Interviewer: The target is a DUF4936 domain-containing protein from Pseudomonadota: MLHYYIYYRVHSDDPETEQLIRGMQVRLGCRSGQYGNLVKRRDDPLTWMEIYEHVSDSATFEQQLARAVAEFDVEMFINGSRVTECFSGELAPTAHCRA

The starting nanobody, numbered sequentially along its chain, is: EVQLVESGGGVVQPGGSLRLSCAASGFTLSSYIMYWYRQAAGIERELIAMISSRGRTYYVDSVKGRFTISRDNSENTMYLQMNSLRAEDTGLYYCAKRRRSRGSITRLPDDDIDVWGQGTLVTVSS

The predicted pose of the binder on its target:
Amino acid sequence: MLHYYIYYRVHSDDPETEQLIRGMQVRLGCRSGQYGNLVKRRDDPLTWMEIYEHVSDSATFEQQLARAVAEFDVEMFINGSRVTECFSGELAPTAHCRA
Amino acid sequence: EVQLVESGGGVVQPGGSLRLSCAASGFTLSSYIMYWYRQAAGIERELIAMISSRGRTYYVDSVKGRFTISRDNSENTMYLQMNSLRAEDTGLYYCAKRRRSRGSITRLPDDDIDVWGQGTLVTVSS
């Protein structure tokens, strides 16, 4: 199981940029079943991260993500490059302690 | 040689209009993401408008509704139509070419702009 963390700096922290990137994630979700999340760095609101968890077919997902990114012109809103980090493993809840 | 040359700057009264041109040579302008930046005295360059290779446009809030970016692919030239100009629009205006994407990059270069124009001065004075 793979988990993708994709981060970058946007030119502006504004609703139009956020709506465009979230729209890209909706399109990706409809095509692939991989609905992402979008979070912003607390101490640098221009640094954003897309999160895609529980990916089983990395080649298909990466192709579909690249297609969605191109179709939505996501790169024009990014200052610099999209940085991708991919981690393998199971995201399991931490066991709760017993009182 | 890849070059960008801006023109069309000048002195204009508040409320006036100017059209800036950015002539590209050495590459096909419509194949790249292109930007307009401006720089007021003592301030870092600020992005004001963008156009993608697909023709999508974007404007920062301070210029929305007043500025229009366009291009003429037959002349390999990008334009910035500036209307309802204000004193705070005074500055040097640059066009810039974005580097072509290299896919998923694990290391970021210092700047995603590979070519800048020389700038054209716009002065809005009452």

Designer: Every structure and every effect on binding here is computed, not measured.

Interviewer: How does the first mutant fare, arginine 56 to isoleucine in the binder's CDR2?

Designer: It ranks worse than the start, our incumbent. Arg56 forms a salt bridge with target Asp73 and lies against Leu20, Met76 and Phe77. Isoleucine yields no reliable pose, but it probably lacks both the reach and the charge for this site.

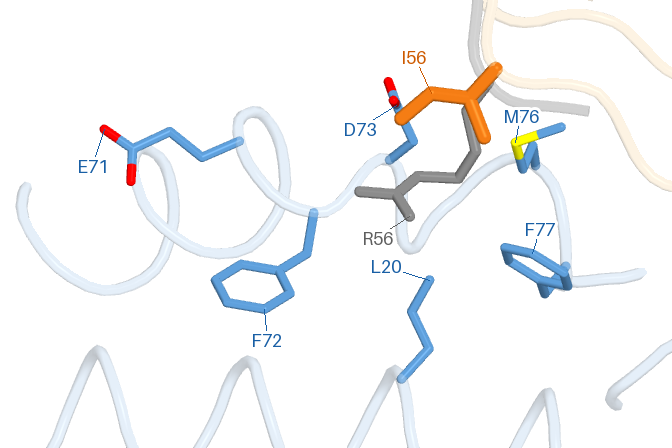
Arginine 56 to isoleucine, old side chain gray and new orange, with target residues including Leu20, Asp73 and Phe77 in blue. In every panel, a dashed line is a polar contact in that particular model; only those that persist from model to model count as bonds in the text.

Interviewer: And serine 52 to arginine, in the same loop?

Designer: That comes out far behind in the prediction. Ser52 hydrogen-bonds to target Asp73 and tucks against Met76. The mutant cannot be placed with confidence; arginine may be too bulky here, even though its charge complements the aspartate.

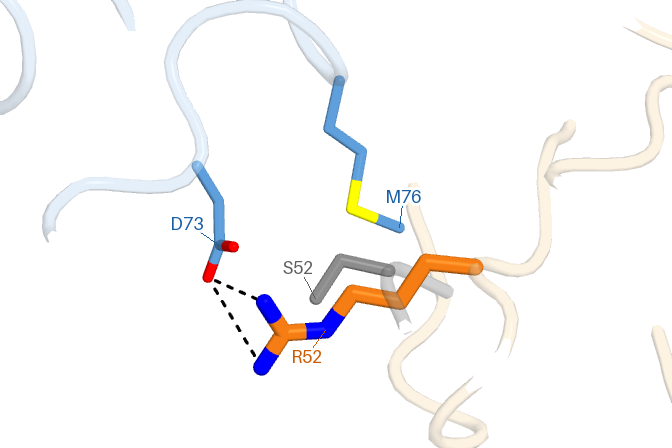
Serine 52 to arginine, beside target Asp73 and Met76.

Interviewer: What about tyrosine 58 to methionine in CDR2, with arginine 98 to serine in CDR3?

Designer: The pair ranks about level, so the incumbent stays. The pose shifts: Tyr58 hydrogen-bonds to target Asp14, whereas methionine settles against His11, Met76 and Phe77. Serine loses Arg98's hydrogen bonds to the target backbone. New contacts, including binder Lys64 pairing with target Asp14, may offset the losses.

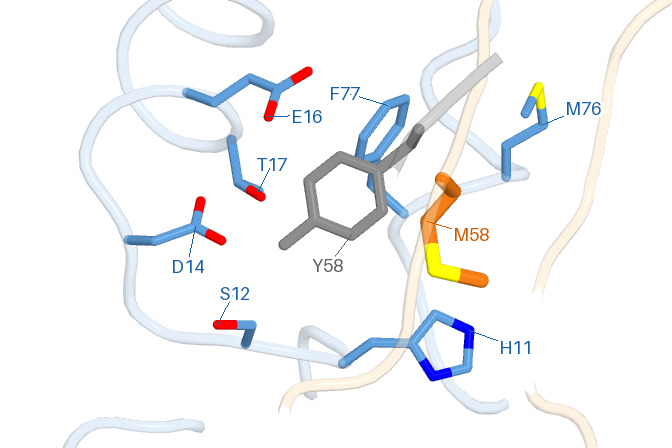
Tyrosine 58 to methionine, near target His11, Asp14, Met76 and Phe77.

Interviewer: What does serine 104 to histidine do in CDR3?

Designer: The ranking hardly moves. Serine only grazes target Arg82 and Thr84, and histidine only grazes Thr84, so the larger side chain seems to add nothing.

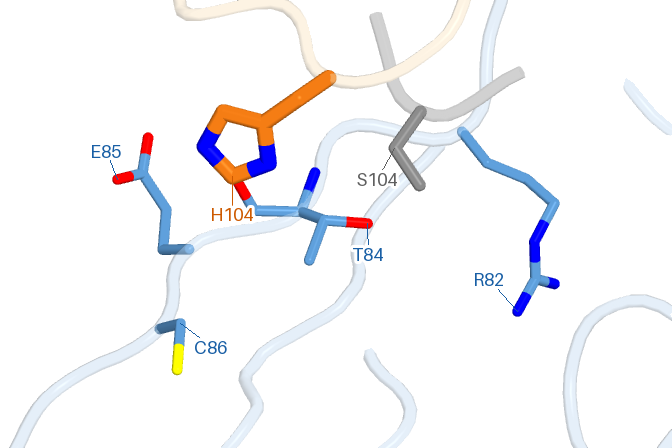
Serine 104 to histidine, near target Arg82 and Thr84.

Interviewer: And arginine 98 to serine by itself?

Designer: It ranks far worse. Arg98 hydrogen-bonds to the backbone of target Ile78 and Gly80, which serine is probably too short to reach, and no dependable pose emerges. Methionine 58 apparently compensates in the double mutant, perhaps through the shifted pose.

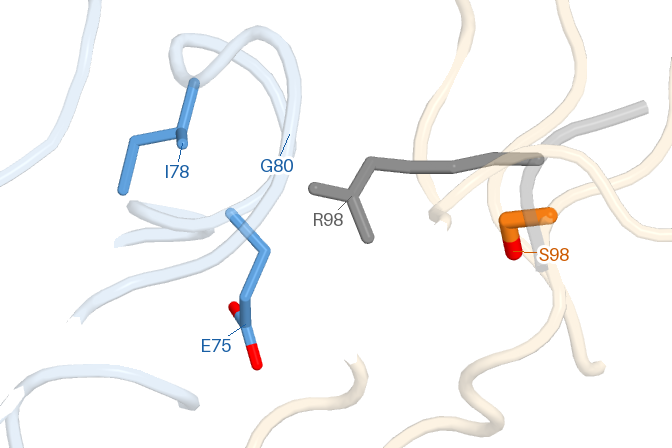
Arginine 98 to serine, facing target Glu75, Ile78 and Gly80.

Interviewer: How about methionine 50 to serine in CDR2, plus arginine 98 to glycine?

Designer: Together they are predicted to destabilize the complex greatly. The mutant gives up the methionine resting on target His11, Met76 and Phe77, along with the arginine that holds the target backbone. Its pose is uncertain, and the blame cannot be divided.

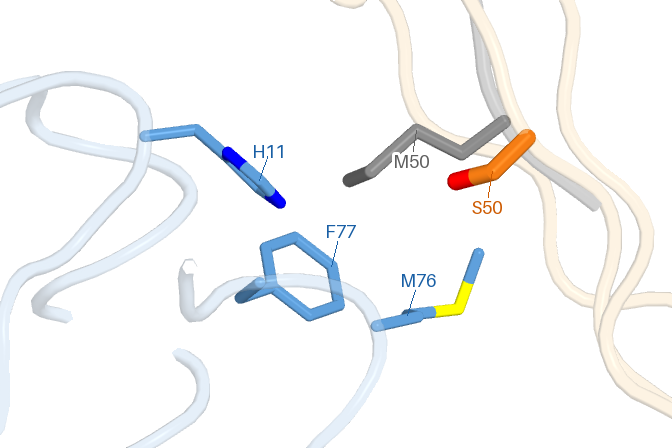
Methionine 50 to serine, among target His11, Met76 and Phe77.

Interviewer: What happens with arginine 98 to valine?

Designer: It falls far behind the incumbent, without a trustworthy pose. Valine's short, nonpolar side chain cannot donate hydrogen bonds to the target's Ile78 and Gly80 backbone, a likely reason.

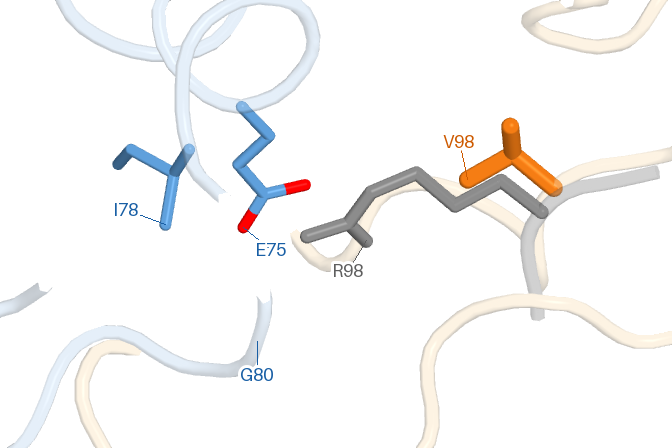
Arginine 98 to valine, facing target Glu75, Ile78 and Gly80.

Interviewer: And tyrosine 35 to glutamine, in CDR1?

Designer: It ranks about the same and is not kept. Tyr35 only brushes target His11, Glu75, Met76 and Ile78, and glutamine makes no lasting contact. Some neighbouring packing disappears too, at little apparent cost.

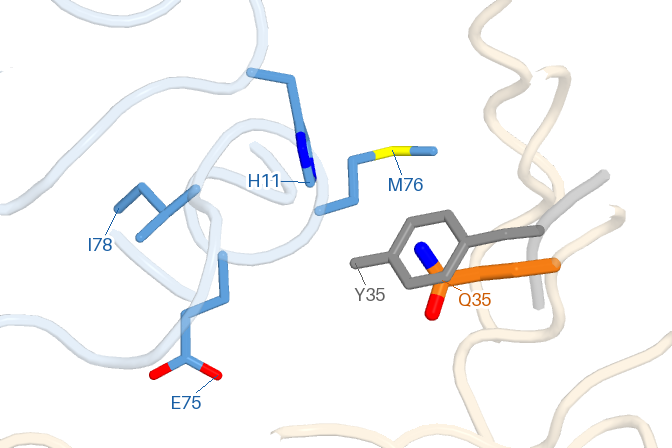
Tyrosine 35 to glutamine, near target His11, Glu75, Met76 and Ile78.

Interviewer: Where does arginine 98 to isoleucine land?

Designer: Far behind in the prediction. No convincing pose replaces the one in which arginine holds target Ile78 and Gly80. Hydrocarbon bulk appears to be no substitute for a long hydrogen-bond donor.

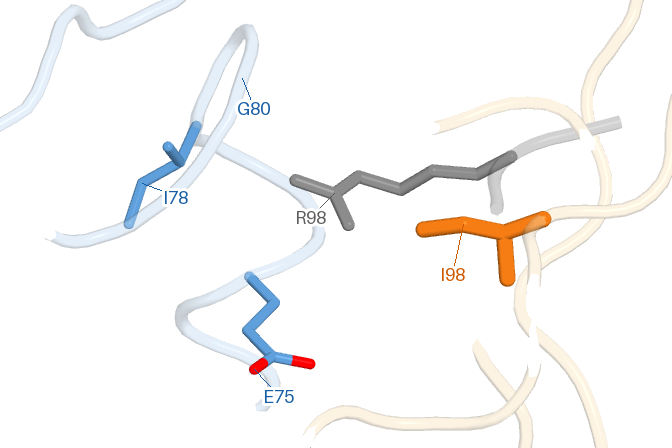
Arginine 98 to isoleucine, facing target Glu75, Ile78 and Gly80.

Interviewer: What about serine 104 to proline?

Designer: This mutant ranks better and becomes the incumbent. Proline, like serine, scarcely meets target Thr84, but binder Ile105 now rests on that residue, and binder Tyr35 hydrogen-bonds to the backbone of target Met76. Since histidine makes no difference, proline may help by restricting the loop's shape.

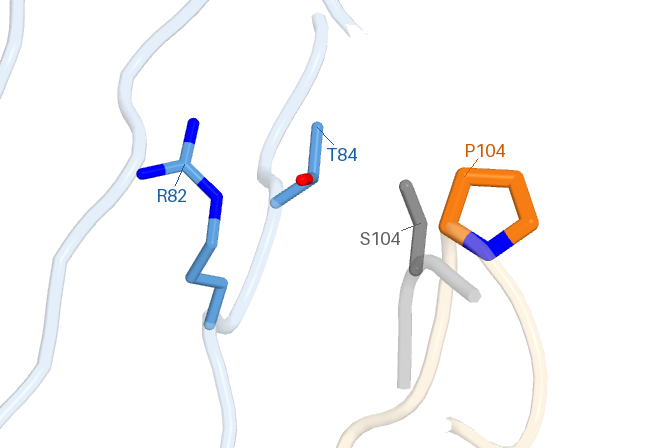
Serine 104 to proline, near target Arg82 and Thr84.

Interviewer: And isoleucine 33 to phenylalanine, in CDR1?

Designer: It comes out behind the new incumbent. Isoleucine lies against target Glu75 and Met76; phenylalanine keeps those contacts and adds Asp73. That does not readily explain the loss, though a nonpolar ring may be a poor neighbour for the carboxylate.

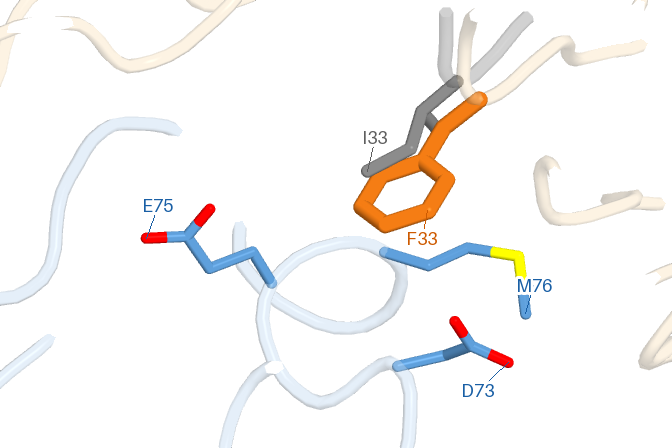
Isoleucine 33 to phenylalanine, beside target Asp73, Glu75 and Met76.

Interviewer: How do tyrosine 35 to valine and methionine 50 to glutamine fare together?

Designer: They rank far worse. Valine loses Tyr35's hydrogen bond to the backbone of target Met76. Glutamine bonds to that backbone instead, but lacks methionine's packing against His11 and Phe77. Binder Tyr58 also lets go of target Asp14. Either mutation, or both, could be responsible.

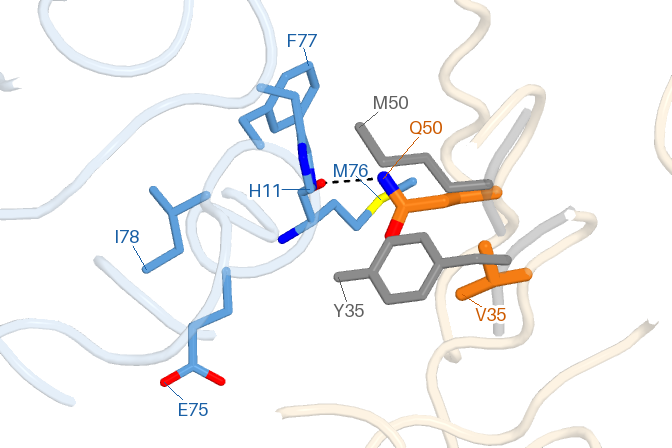
Tyrosine 35 to valine and methionine 50 to glutamine, near target His11, Met76 and Phe77.

Interviewer: What about threonine 57 to isoleucine in CDR2, with isoleucine 105 to tyrosine in CDR3?

Designer: The pair comes out ahead, and both are carried forward. Position 57 goes from skimming target Met76 to no persistent contact. Tyr105 keeps the packing on target Thr84 and reaches Glu62 with a hydrogen bond. Binder Pro104 also gains a backbone bond to target Thr84, while binder Tyr35 and Arg56 bond to target His11 and the Phe72 backbone, respectively. Tyrosine looks the likelier contributor, but this mutant cannot separate the two.

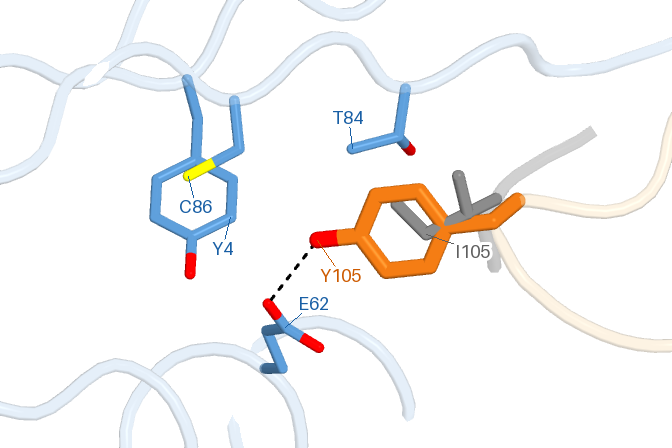
Isoleucine 105 to tyrosine, near target Tyr4, Glu62, Thr84 and Cys86.

Interviewer: And arginine 98 to glycine alone, on this incumbent?

Designer: It is predicted to destabilize the complex severely. Arg98 by now bonds to the backbone of target Glu75 as well as Ile78 and Gly80. Glycine has no side chain to do that, and the pose becomes uncertain.

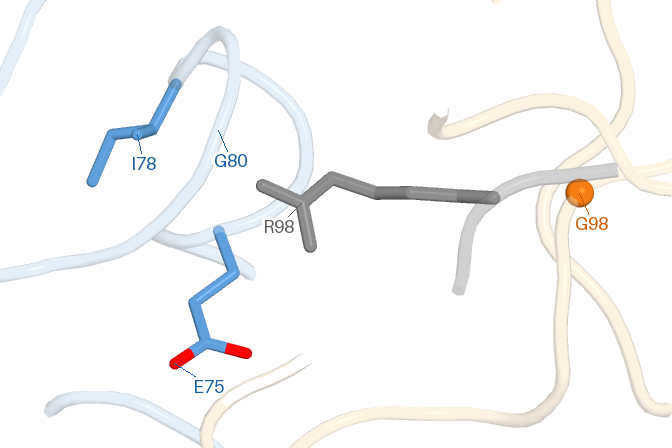
Arginine 98 to glycine, facing target Glu75, Ile78 and Gly80.

Interviewer: What does arginine 54 to tyrosine do in CDR2?

Designer: It ranks worse. Tyrosine still touches target Asp73 but loses arginine's packing and backbone hydrogen bond at Ala70. Removing a positive charge beside this acidic stretch may also hurt.

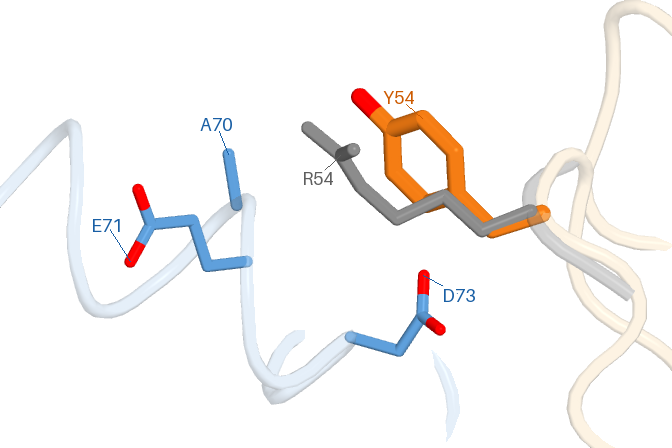
Arginine 54 to tyrosine, beside target Ala70, Glu71 and Asp73.

Interviewer: How about tyrosine 35 to glutamate with serine 52 to aspartate?

Designer: The prediction puts them far behind, with no credible pose. In the incumbent, Tyr35 bonds to target His11 and the Met76 backbone, and Ser52 to target Asp73. The added negative charges plausibly repel the target's Asp73 and Glu75, though neither mutation is isolated.

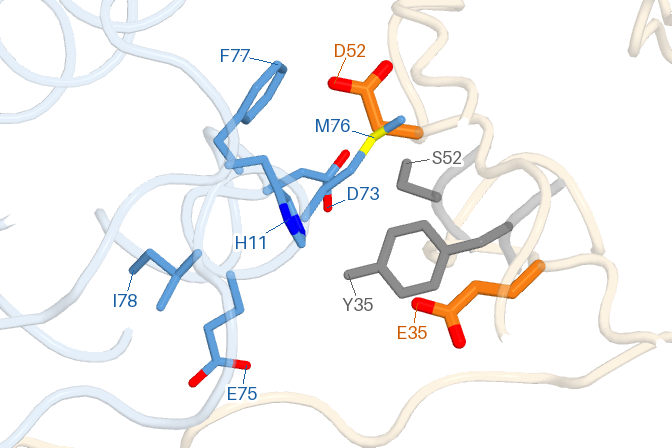
Tyrosine 35 to glutamate and serine 52 to aspartate, near target His11, Asp73 and Glu75.

Interviewer: And arginine 98 to asparagine?

Designer: It ranks far worse, and its placement is unresolved. Asparagine can donate hydrogen bonds, so polarity alone seems insufficient. The target backbone at Glu75, Ile78 and Gly80 probably calls for arginine's length and charge too.

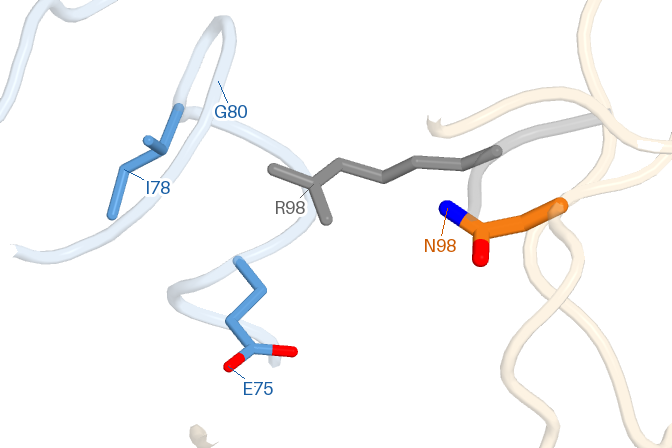
Arginine 98 to asparagine, facing target Glu75, Ile78 and Gly80.

Interviewer: What happens with aspartate 112 to alanine, in CDR3?

Designer: It is predicted to stabilize the complex and joins the incumbent. Aspartate touches target Asn79 and bonds to the Gly80 backbone; alanine simply rests on Gly80. However, binder Asp111 gains a backbone bond to that glycine, and binder Tyr35 and Arg98 add packing on target His11 and Glu75, respectively. A small, neutral residue may let the loop seat better.

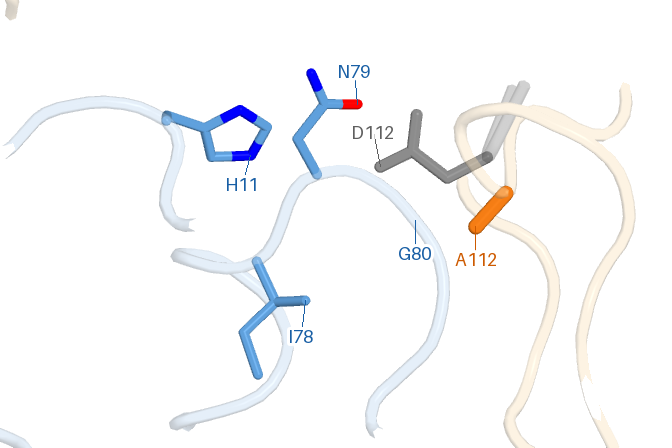
Aspartate 112 to alanine, near target Ile78, Asn79 and Gly80.

Interviewer: And tyrosine 105 to leucine?

Designer: That comes out far behind. Leucine still lies against target Glu62 and Thr84 but cannot hydrogen-bond to the glutamate. The backbone bond between binder Pro104 and target Thr84 is among other losses, although binder Asp110 gains a bond to target Ser81. Packing alone appears insufficient here.

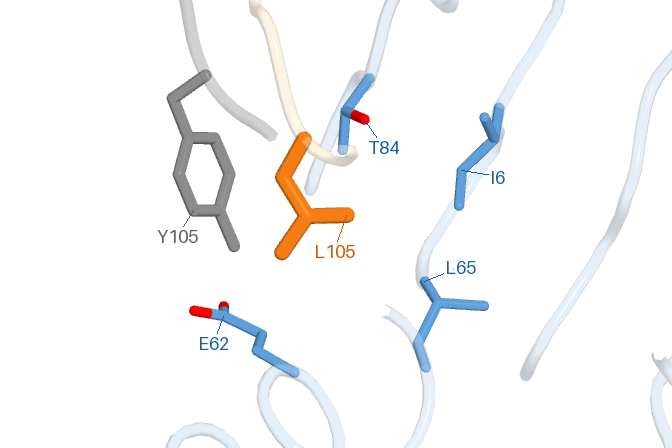
Tyrosine 105 to leucine, with the old binder overlaid on the new pose, near target Glu62 and Thr84.

Interviewer: Which design ranks best overall?

Designer: The one carrying threonine 57 to isoleucine, serine 104 to proline, isoleucine 105 to tyrosine and aspartate 112 to alanine. It ranks far better than the start, with a confidently predicted interface: EVQLVESGGGVVQPGGSLRLSCAASGFTLSSYIMYWYRQAAGIERELIAMISSRGRIYYVDSVKGRFTISRDNSENTMYLQMNSLRAEDTGLYYCAKRRRSRGPYTRLPDDAIDVWGQGTLVTVSS

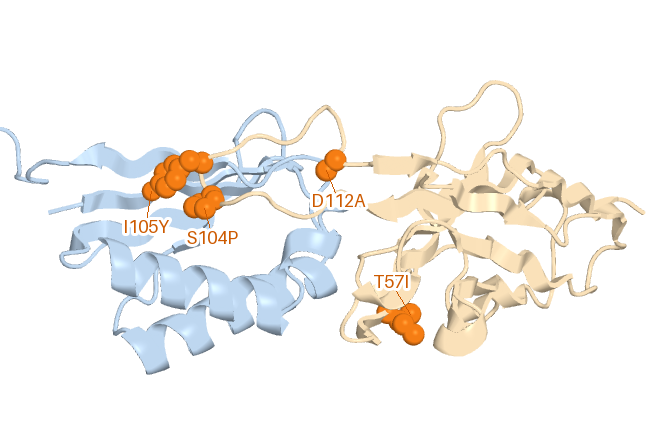
The final complex, target pale blue and binder pale orange, with side chains that differ from the start as orange spheres.

Interviewer: So what does this target want from a binder?

Designer: The predictions favor arginine at binder position 98, reaching the target backbone at Glu75, Ile78 and Gly80. Every lone replacement tried falls far behind; only serine paired with methionine 58 holds level, in a shifted pose. Around target Asp73, they favor arginines at binder positions 54 and 56 and a small hydrogen-bonding serine at 52. Binder Met50 and Tyr35 cover the target's His11 and Met76 region, though the case for Met50 rests on double mutants, and glutamine is tolerated at 35 in the starting design.

In CDR3, the predictions favor proline at 104, a tyrosine at 105 that can bond to target Glu62, and a small, neutral residue at 112. They argue against arginine at 52, phenylalanine at 33, acids at 35 and 52 together, and trading the hydrogen-bonding side chains at 56, 98 or 105 for plain hydrocarbon.